Interviewer: What surface does this nanobody cover?

Designer: A mostly helical patch on an Hpt domain protein from Planctomycetota, mixing hydrophobic side chains, acidic residues and a glycine-rich stretch. All structures and binding effects here are computed, not measured.

Interviewer: The target reads: MNSAVAAKRVLVSQLLAEDADMRDIVEEFVAGLDARVAELRAAYDRLDWDNLAMFAHRLKGAGGSYGYPDIGRIGAALEADFRVRRGDNFGAAIAELDELVRAARAGLSVR

The starting nanobody reads: EVQLVESGGGVVQPGGSLRLSCVASRIGYDLGLVAWYRQTPGNQRDWLATISLEGRTWYADSVKGRFTVSRDNAKNTVYLQMNSLRPEDTALYYCRDFLHGYWGQGTLVTVSS

Computed backbone of the complex, before any changes:
């Protein structure tokens, strides 16, 4: 991908756009995303399929609830793979998730 | 689409307590991020409290120390415990689930002598 064209994506929470009272809640969710990615990586290093499916399931629900449907979509795709003990797409999914985490942080600065 | 169902409202004296419940109308729908609001006639809904699936809570300043939001995931139910009720707490109370939730009909709380 040409980074000059795709650089600095901004992703604003749909929940925050709908309800400004939820800002602190959305900020806490975004601040915790690195830890969620780290737990996926650690479980994948151990090939812990049950925890991988559980963590992906939780990311699916949280992404949707906090207004980040693309994060939820990645969680759903990963959950489906992990339940059948497939991991072929893990590297690509984590790379996309890392990009979305950066974009979500950038979205918190938009007023 | 999933509607939420509030219950537990009623008439109570000032200083009294009530416990509200919030459940999903559809069997098999698991509640996620849930918030409580209240509304008086002619006014916007006021946010009161939110609880995450993991049990993390947030409160509006107006109800801190008096209201407690909680959940029982085995029963798929979210609660609002309201203590030290005041006449200004009289309102229609709503819960909302942010993944798929529609507002329900609400449950009426009346605080009067």
């Amino acid at each position: 991908m040409n980074s000059a064209v795709a650089a600095k994506r901004v992703l604003v929470s749909q929940l925050l756009a709908e309800d400004a009272d939820m800002r602190d809640i959305v900020e806490e969710f975004v601040a915790g995303l690195d830890a969620r990615v780290a737990e996926l990586r650690a479980a994948y290093d151990r090939l812990d399929w049950d925890n991988l499916a559980m963590f992906a399931h939780r990311l699916k629900g949280a992404g949707g609830s906090y207004g980040y449907p693309d994060i939820g979509r990645i969680g759903a795709a990963l959950e489906a793979d992990f339940r059948v003990r497939r991991g072929d797409n893990f590297g690509a999914a984590i790379a996309e998730l890392d990009e979305l985490v950066r974009a979500a942080r950038a979205g918190l600065s938009v007023r | 689409e999933v509607q939420l169902v509030e219950s537990g409202g009623g008439v109570v004296q000032p200083g009294g307590s009530l416990r509200l419940s919030c459940v999903a109308s559809r069997i098999g729908y698991d509640l996620g991020l849930v918030a409580w609001y209240r509304q008086t006639p002619g006014n916007q809904r006021d946010w009161l409290a939110t609880i995450s699936l993991e049990g993390r809570t947030w409160y509006a300043d107006s109800v801190k120390g008096r209201f407690t939001v909680s959940r029982d995931n085995a029963k798929n139910t979210v609660y609002l415990q309201m203590n030290s009720l005041r006449p200004e707490d009289t309102a229609l109370y709503y819960c909302r689930d942010f993944l798929h939730g529609y507002w329900g009909q609400g449950t009426l709380v009346t605080v009067s002598s």

Numbering is sequential along each chain, not by an antibody scheme, and each variant builds on the best design so far, the template. Can L33I with R96S be regarded as beneficial?

Designer: No, the pair is predicted to be very detrimental. In the template, the binder's CDR1 Leu33 rests against target Ser65 and Tyr66, and its CDR3 Arg96 forms a salt bridge with target Glu18. The variant has no reliable pose, and either substitution could be responsible.

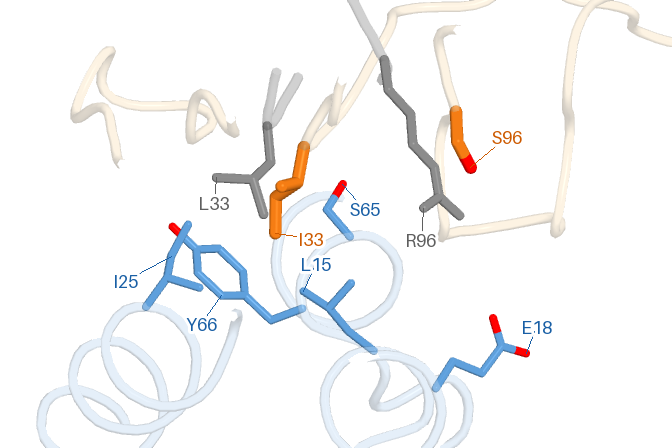
L33I and R96S near target Glu18, Ser65 and Tyr66, with old side chains gray, new ones orange and target residues blue. Here and below, any dashes link polar atoms that lie close in one sampled model; the discussion ignores those that don't recur across predictions.

Interviewer: Should R56Y go into affinity maturation?

Designer: No, it seems to undermine predicted binding severely. The binder's Arg56, in CDR2, pairs with target Glu28. Tyrosine lacks the positive charge, which probably explains why no convincing complex emerges.

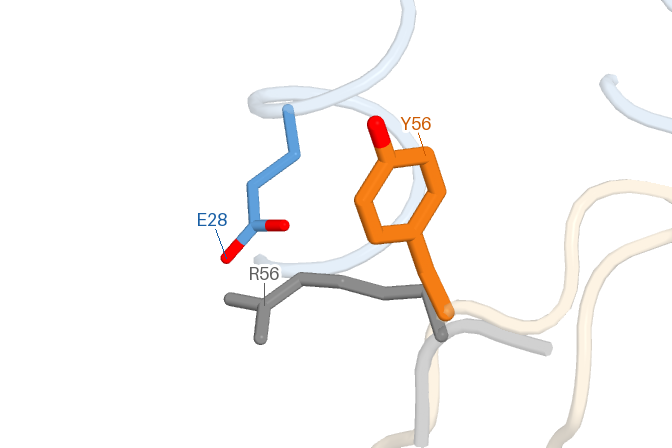
R56Y beside target Glu28.

Interviewer: Which binds more tightly, the template or a variant with W58R and R96S?

Designer: The template, by a wide predicted margin. The binder's CDR2 Trp58 lies across target Ile25 and Glu28. Losing both that broad ring and the Arg96 charge leaves the pose uncertain, though their shares cannot be separated.

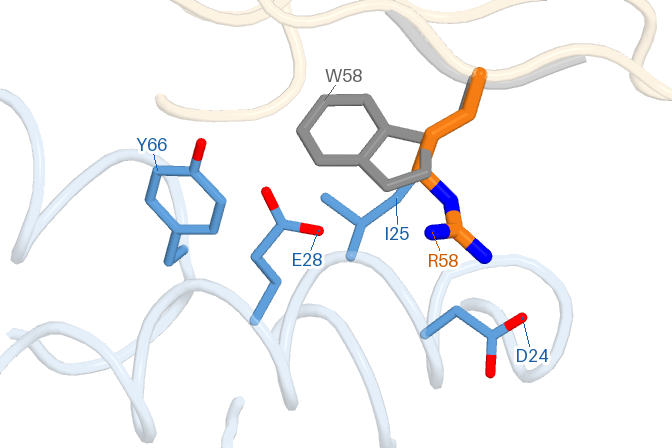
W58R, overlaid on the template's pose, near target Ile25 and Glu28.

Interviewer: What does L99F do to affinity?

Designer: Nothing meaningful is predicted, so the template stays. The binder's CDR3 Leu99 touches target Gly64. Phenylalanine also reaches Gly61, and binder Trp58 gains a hydrogen bond to Glu28. The glycines apparently leave room for a ring without rewarding it.

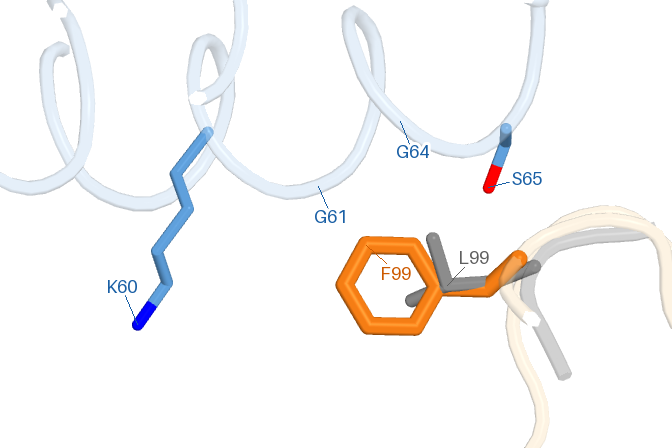
L99F against target Gly61 and Gly64.

Interviewer: In which direction do S52N and L99K push binding?

Designer: Upward, in the prediction, and both enter the template. In the binder's CDR2, Ser52 only grazes target Tyr66, whereas the longer asparagine hydrogen-bonds to it. Binder Lys99 lies against Ser65, where leucine met Gly64. The new bond may help, but neither substitution is tested alone.

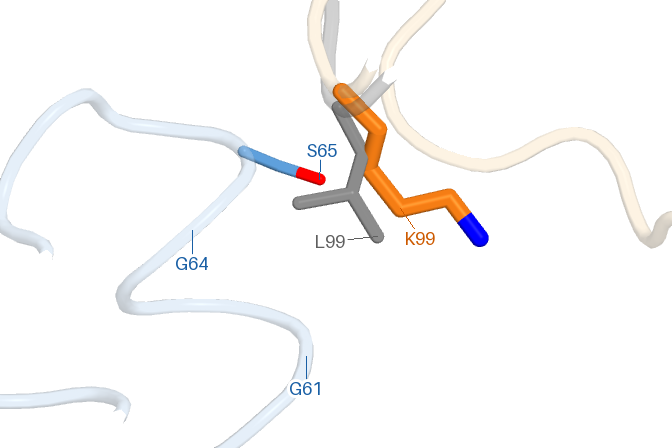
L99K near target Gly61, Gly64 and Ser65.

Interviewer: Should I prioritize L33F with F98I?

Designer: No, predicted binding falls sharply. The binder's CDR3 Phe98 covers target Leu15 and Met22. Isoleucine shrinks that cover, while a ring at binder position 33 may crowd Ser65 and Tyr66. With no dependable pose, both explanations remain guesses.

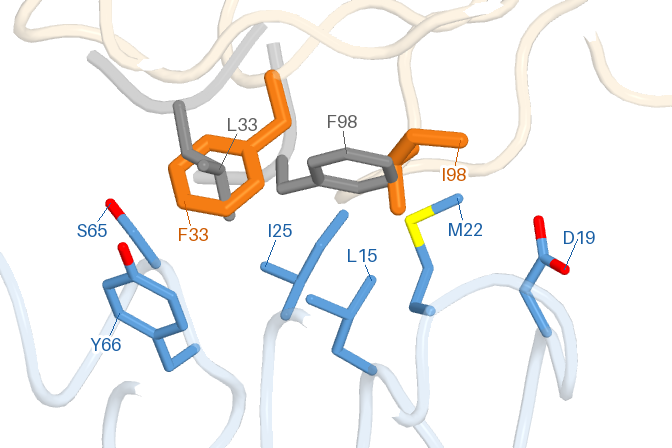
L33F and F98I near target Leu15, Met22, Ser65 and Tyr66.

Interviewer: Is L33A beneficial?

Designer: No, it is computed to be highly detrimental. Alanine presumably cannot span the gap to target Ser65 and Tyr66 as leucine does, and the binder finds no clear placement. This time position 33 alone is responsible.

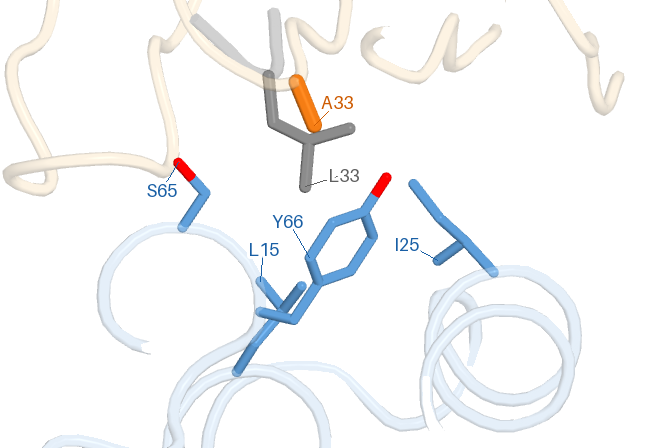
L33A facing target Ser65 and Tyr66.

Interviewer: Do N52R and R96L belong in affinity maturation?

Designer: No, modelled binding suffers badly. They replace the binder's hydrogen-bond partner for target Tyr66 and its salt-bridge partner for Glu18. The resulting pose is too uncertain to show what the new arginine does.

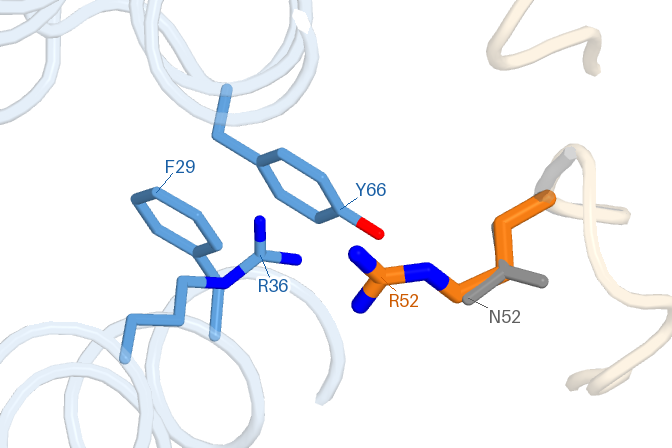
N52R, overlaid on the template's pose, near target Phe29, Arg36 and Tyr66.

Interviewer: How does R96T with F98Y compare with the template?

Designer: The template is predicted to bind far more tightly. Binder Tyr98 keeps phenylalanine's contacts with target Leu15 and Met22, but the short, neutral Thr96 makes no lasting contact. That suggests the missing Glu18 salt bridge is the problem, although a cost from tyrosine's hydroxyl is possible.

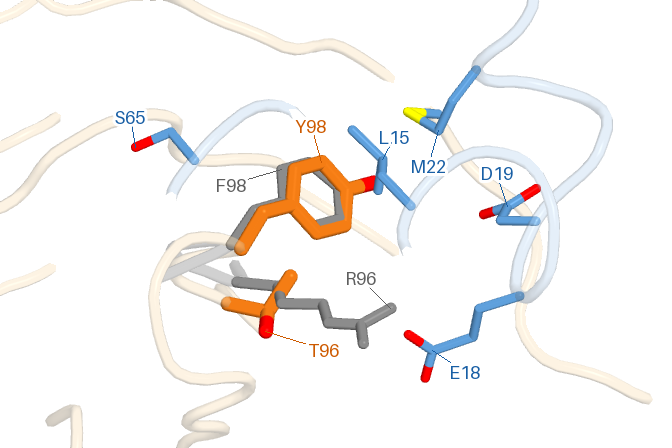
R96T and F98Y near target Leu15, Glu18 and Met22.

Interviewer: What do F98N and H100Y do to affinity?

Designer: They raise predicted affinity, and both are carried forward. Binder Asn98 gives up target Met22, keeps Leu15, touches Ser65 and hydrogen-bonds to the Gly64 backbone. Its neighbours Asp97 and Lys99 gain hydrogen bonds to Ser65, and Lys99 also meets Gly64. Neither histidine nor tyrosine at CDR3 position 100 holds a steady contact. The polar network is a plausible cause, but the substitutions share the credit.

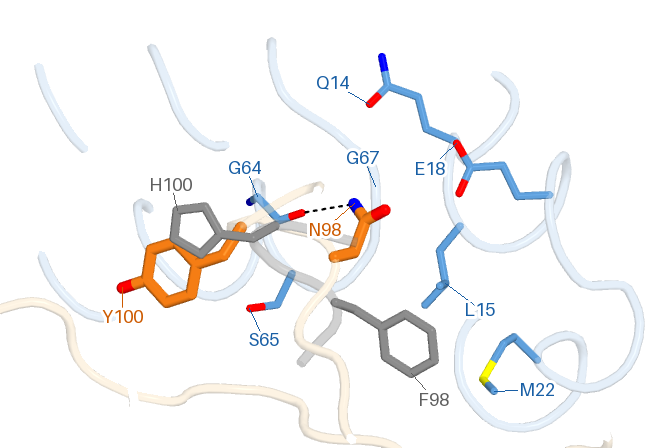
F98N and H100Y near target Leu15, Met22, Gly64 and Ser65.

Interviewer: Which way do W58Y and K99A move binding?

Designer: Steeply downward, as modelled. Binder Tyr58 still touches target Ile25 and hydrogen-bonds to Glu28, and binder Glu54 gains a salt bridge with Arg36. However, Ala99 contacts Gly64 and Ser65 without lysine's hydrogen bond, and Asn98 loses its bond to Gly64. A weakened CDR3 network, the smaller ring or both may outweigh the gains.

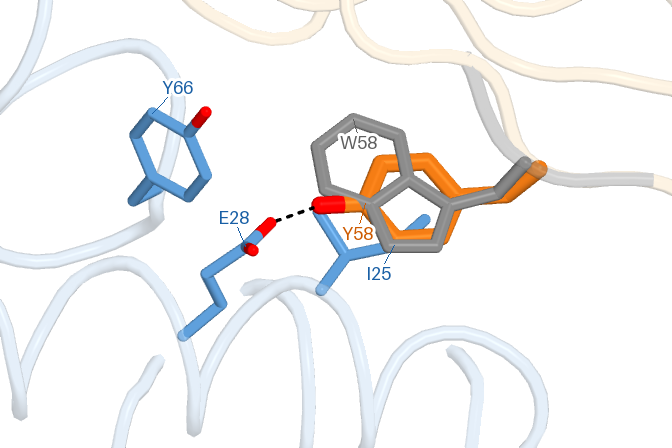
W58Y beside target Ile25 and Glu28.

Interviewer: Is R96L on its own worth prioritizing?

Designer: No, expected binding drops heavily. Leucine offers no charge to target Glu18, and no trustworthy pose remains. Replacing the binder's Arg96 is enough to do the damage, even with the newer CDR3 bonds in the template.

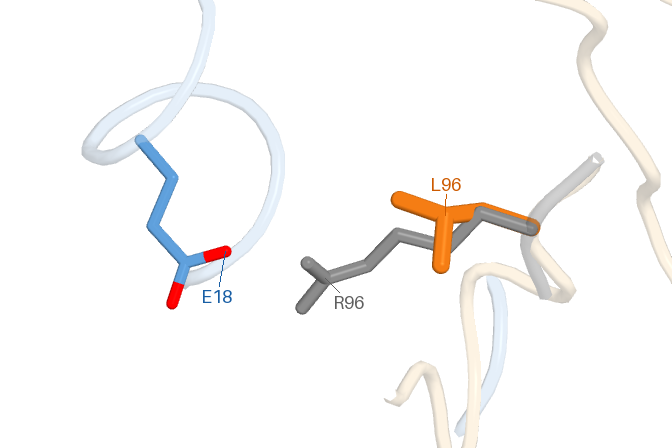
R96L, overlaid on the template's pose, near target Glu18.

Interviewer: Can A35L be considered beneficial?

Designer: Yes, it is predicted to be beneficial, and it joins the template. The binder's CDR1 Ala35 hardly reaches target Met22, while leucine packs against it. It likely fills a hydrophobic gap, perhaps one opened when binder Phe98 became asparagine.

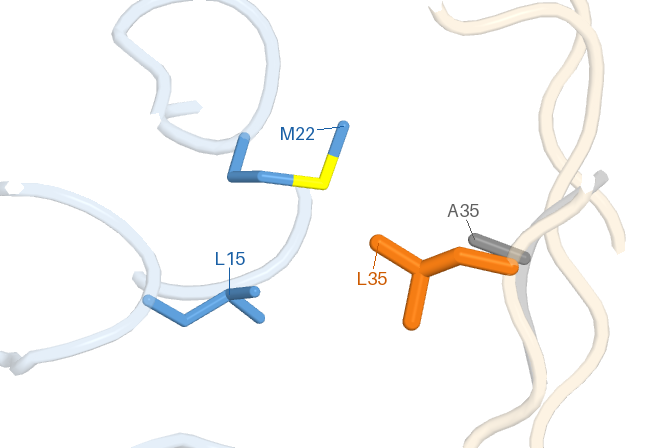
A35L near target Leu15 and Met22.

Interviewer: Should D97H with K99H go into affinity maturation?

Designer: No, the pair seems to weaken predicted binding. In the template, binder Asp97 and Lys99 both hydrogen-bond to target Ser65, and Lys99 lies along Gly61 and Gly64. His97 merely brushes Ser65, and His99 has no stable contact. The rings probably cannot reproduce that bonding geometry.

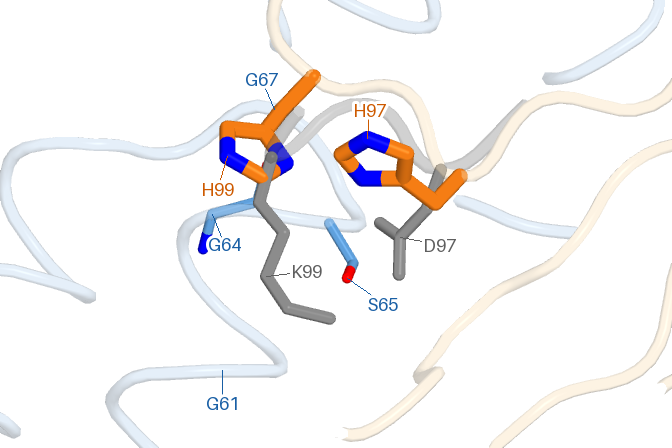
D97H and K99H near target Gly61, Gly64 and Ser65.

Interviewer: Which binds better, D97N with K99L or the template?

Designer: The template does, in the prediction. Binder Asn97 makes no persistent contact, and Leu99 touches target Gly64 and Ser65 but has no polar tip. The backbone of binder Leu33 gains a hydrogen bond to Ser65, apparently too little to replace the ones lost.

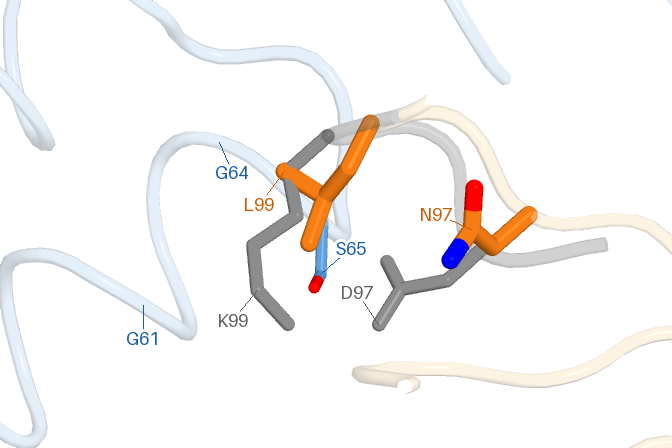
D97N and K99L near target Gly61, Gly64 and Ser65.

Interviewer: What happens to affinity with L33N and W58Y?

Designer: The computed affinity falls greatly, with no settled pose. The binder's Leu33 now touches target Ile25 as well as Ser65 and Tyr66, and Trp58 also covers Ile25. A polar amide and a smaller ring may both strip hydrophobic cover from this patch.

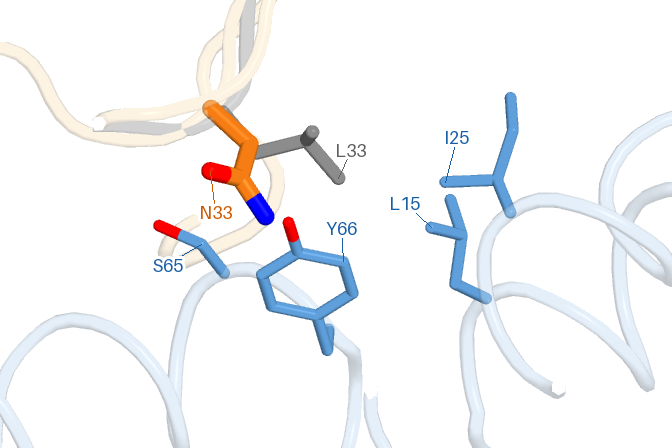
L33N, overlaid on the template's pose, near target Ile25, Ser65 and Tyr66.

Interviewer: In which direction does R96F push binding?

Designer: Far downward, by prediction. Phenylalanine supplies bulk but cannot form the salt bridge with target Glu18, and the placement is again unreliable. Charge appears to matter more than size here.

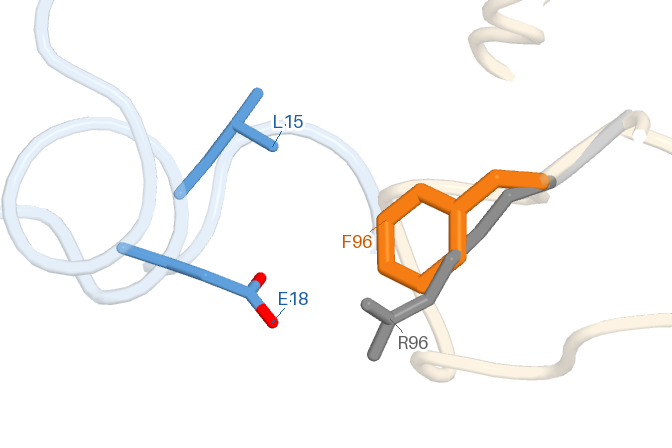
R96F, overlaid on the template's pose, near target Leu15 and Glu18.

Interviewer: Which design is best overall?

Designer: The one carrying A35L, S52N, F98N, L99K and H100Y. It has a confidently modelled interface and is predicted to bind far better than the start.

Its sequence is: EVQLVESGGGVVQPGGSLRLSCVASRIGYDLGLVLWYRQTPGNQRDWLATINLEGRTWYADSVKGRFTVSRDNAKNTVYLQMNSLRPEDTALYYCRDNKYGYWGQGTLVTVSS

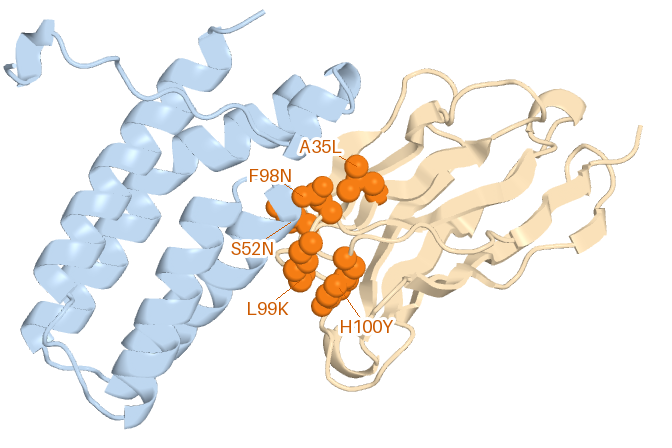
The final complex, with the target pale blue, the binder pale orange and side chains that differ from the start as orange spheres.

Interviewer: So what does this target want from a binder?

Designer: The predictions favor arginines at binder positions 56 and 96, facing target Glu28 and Glu18. Between them they favor hydrophobic cover: Leu33 on target Ile25, Ser65 and Tyr66, Leu35 on Met22, and Trp58 on Ile25, though Trp58 is never changed alone. Binder Trp47 and Thr50 add packing and Tyr37 bonds to target Asp19, all untested by substitution.

Around target Gly64, Ser65 and Tyr66, the favored designs offer hydrogen bonds from binder Asn52, Asp97, Asn98 and Lys99, with evidence coming from paired changes. The predictions argue against neutralizing either arginine, shrinking Leu33 or dismantling the bonds to Ser65.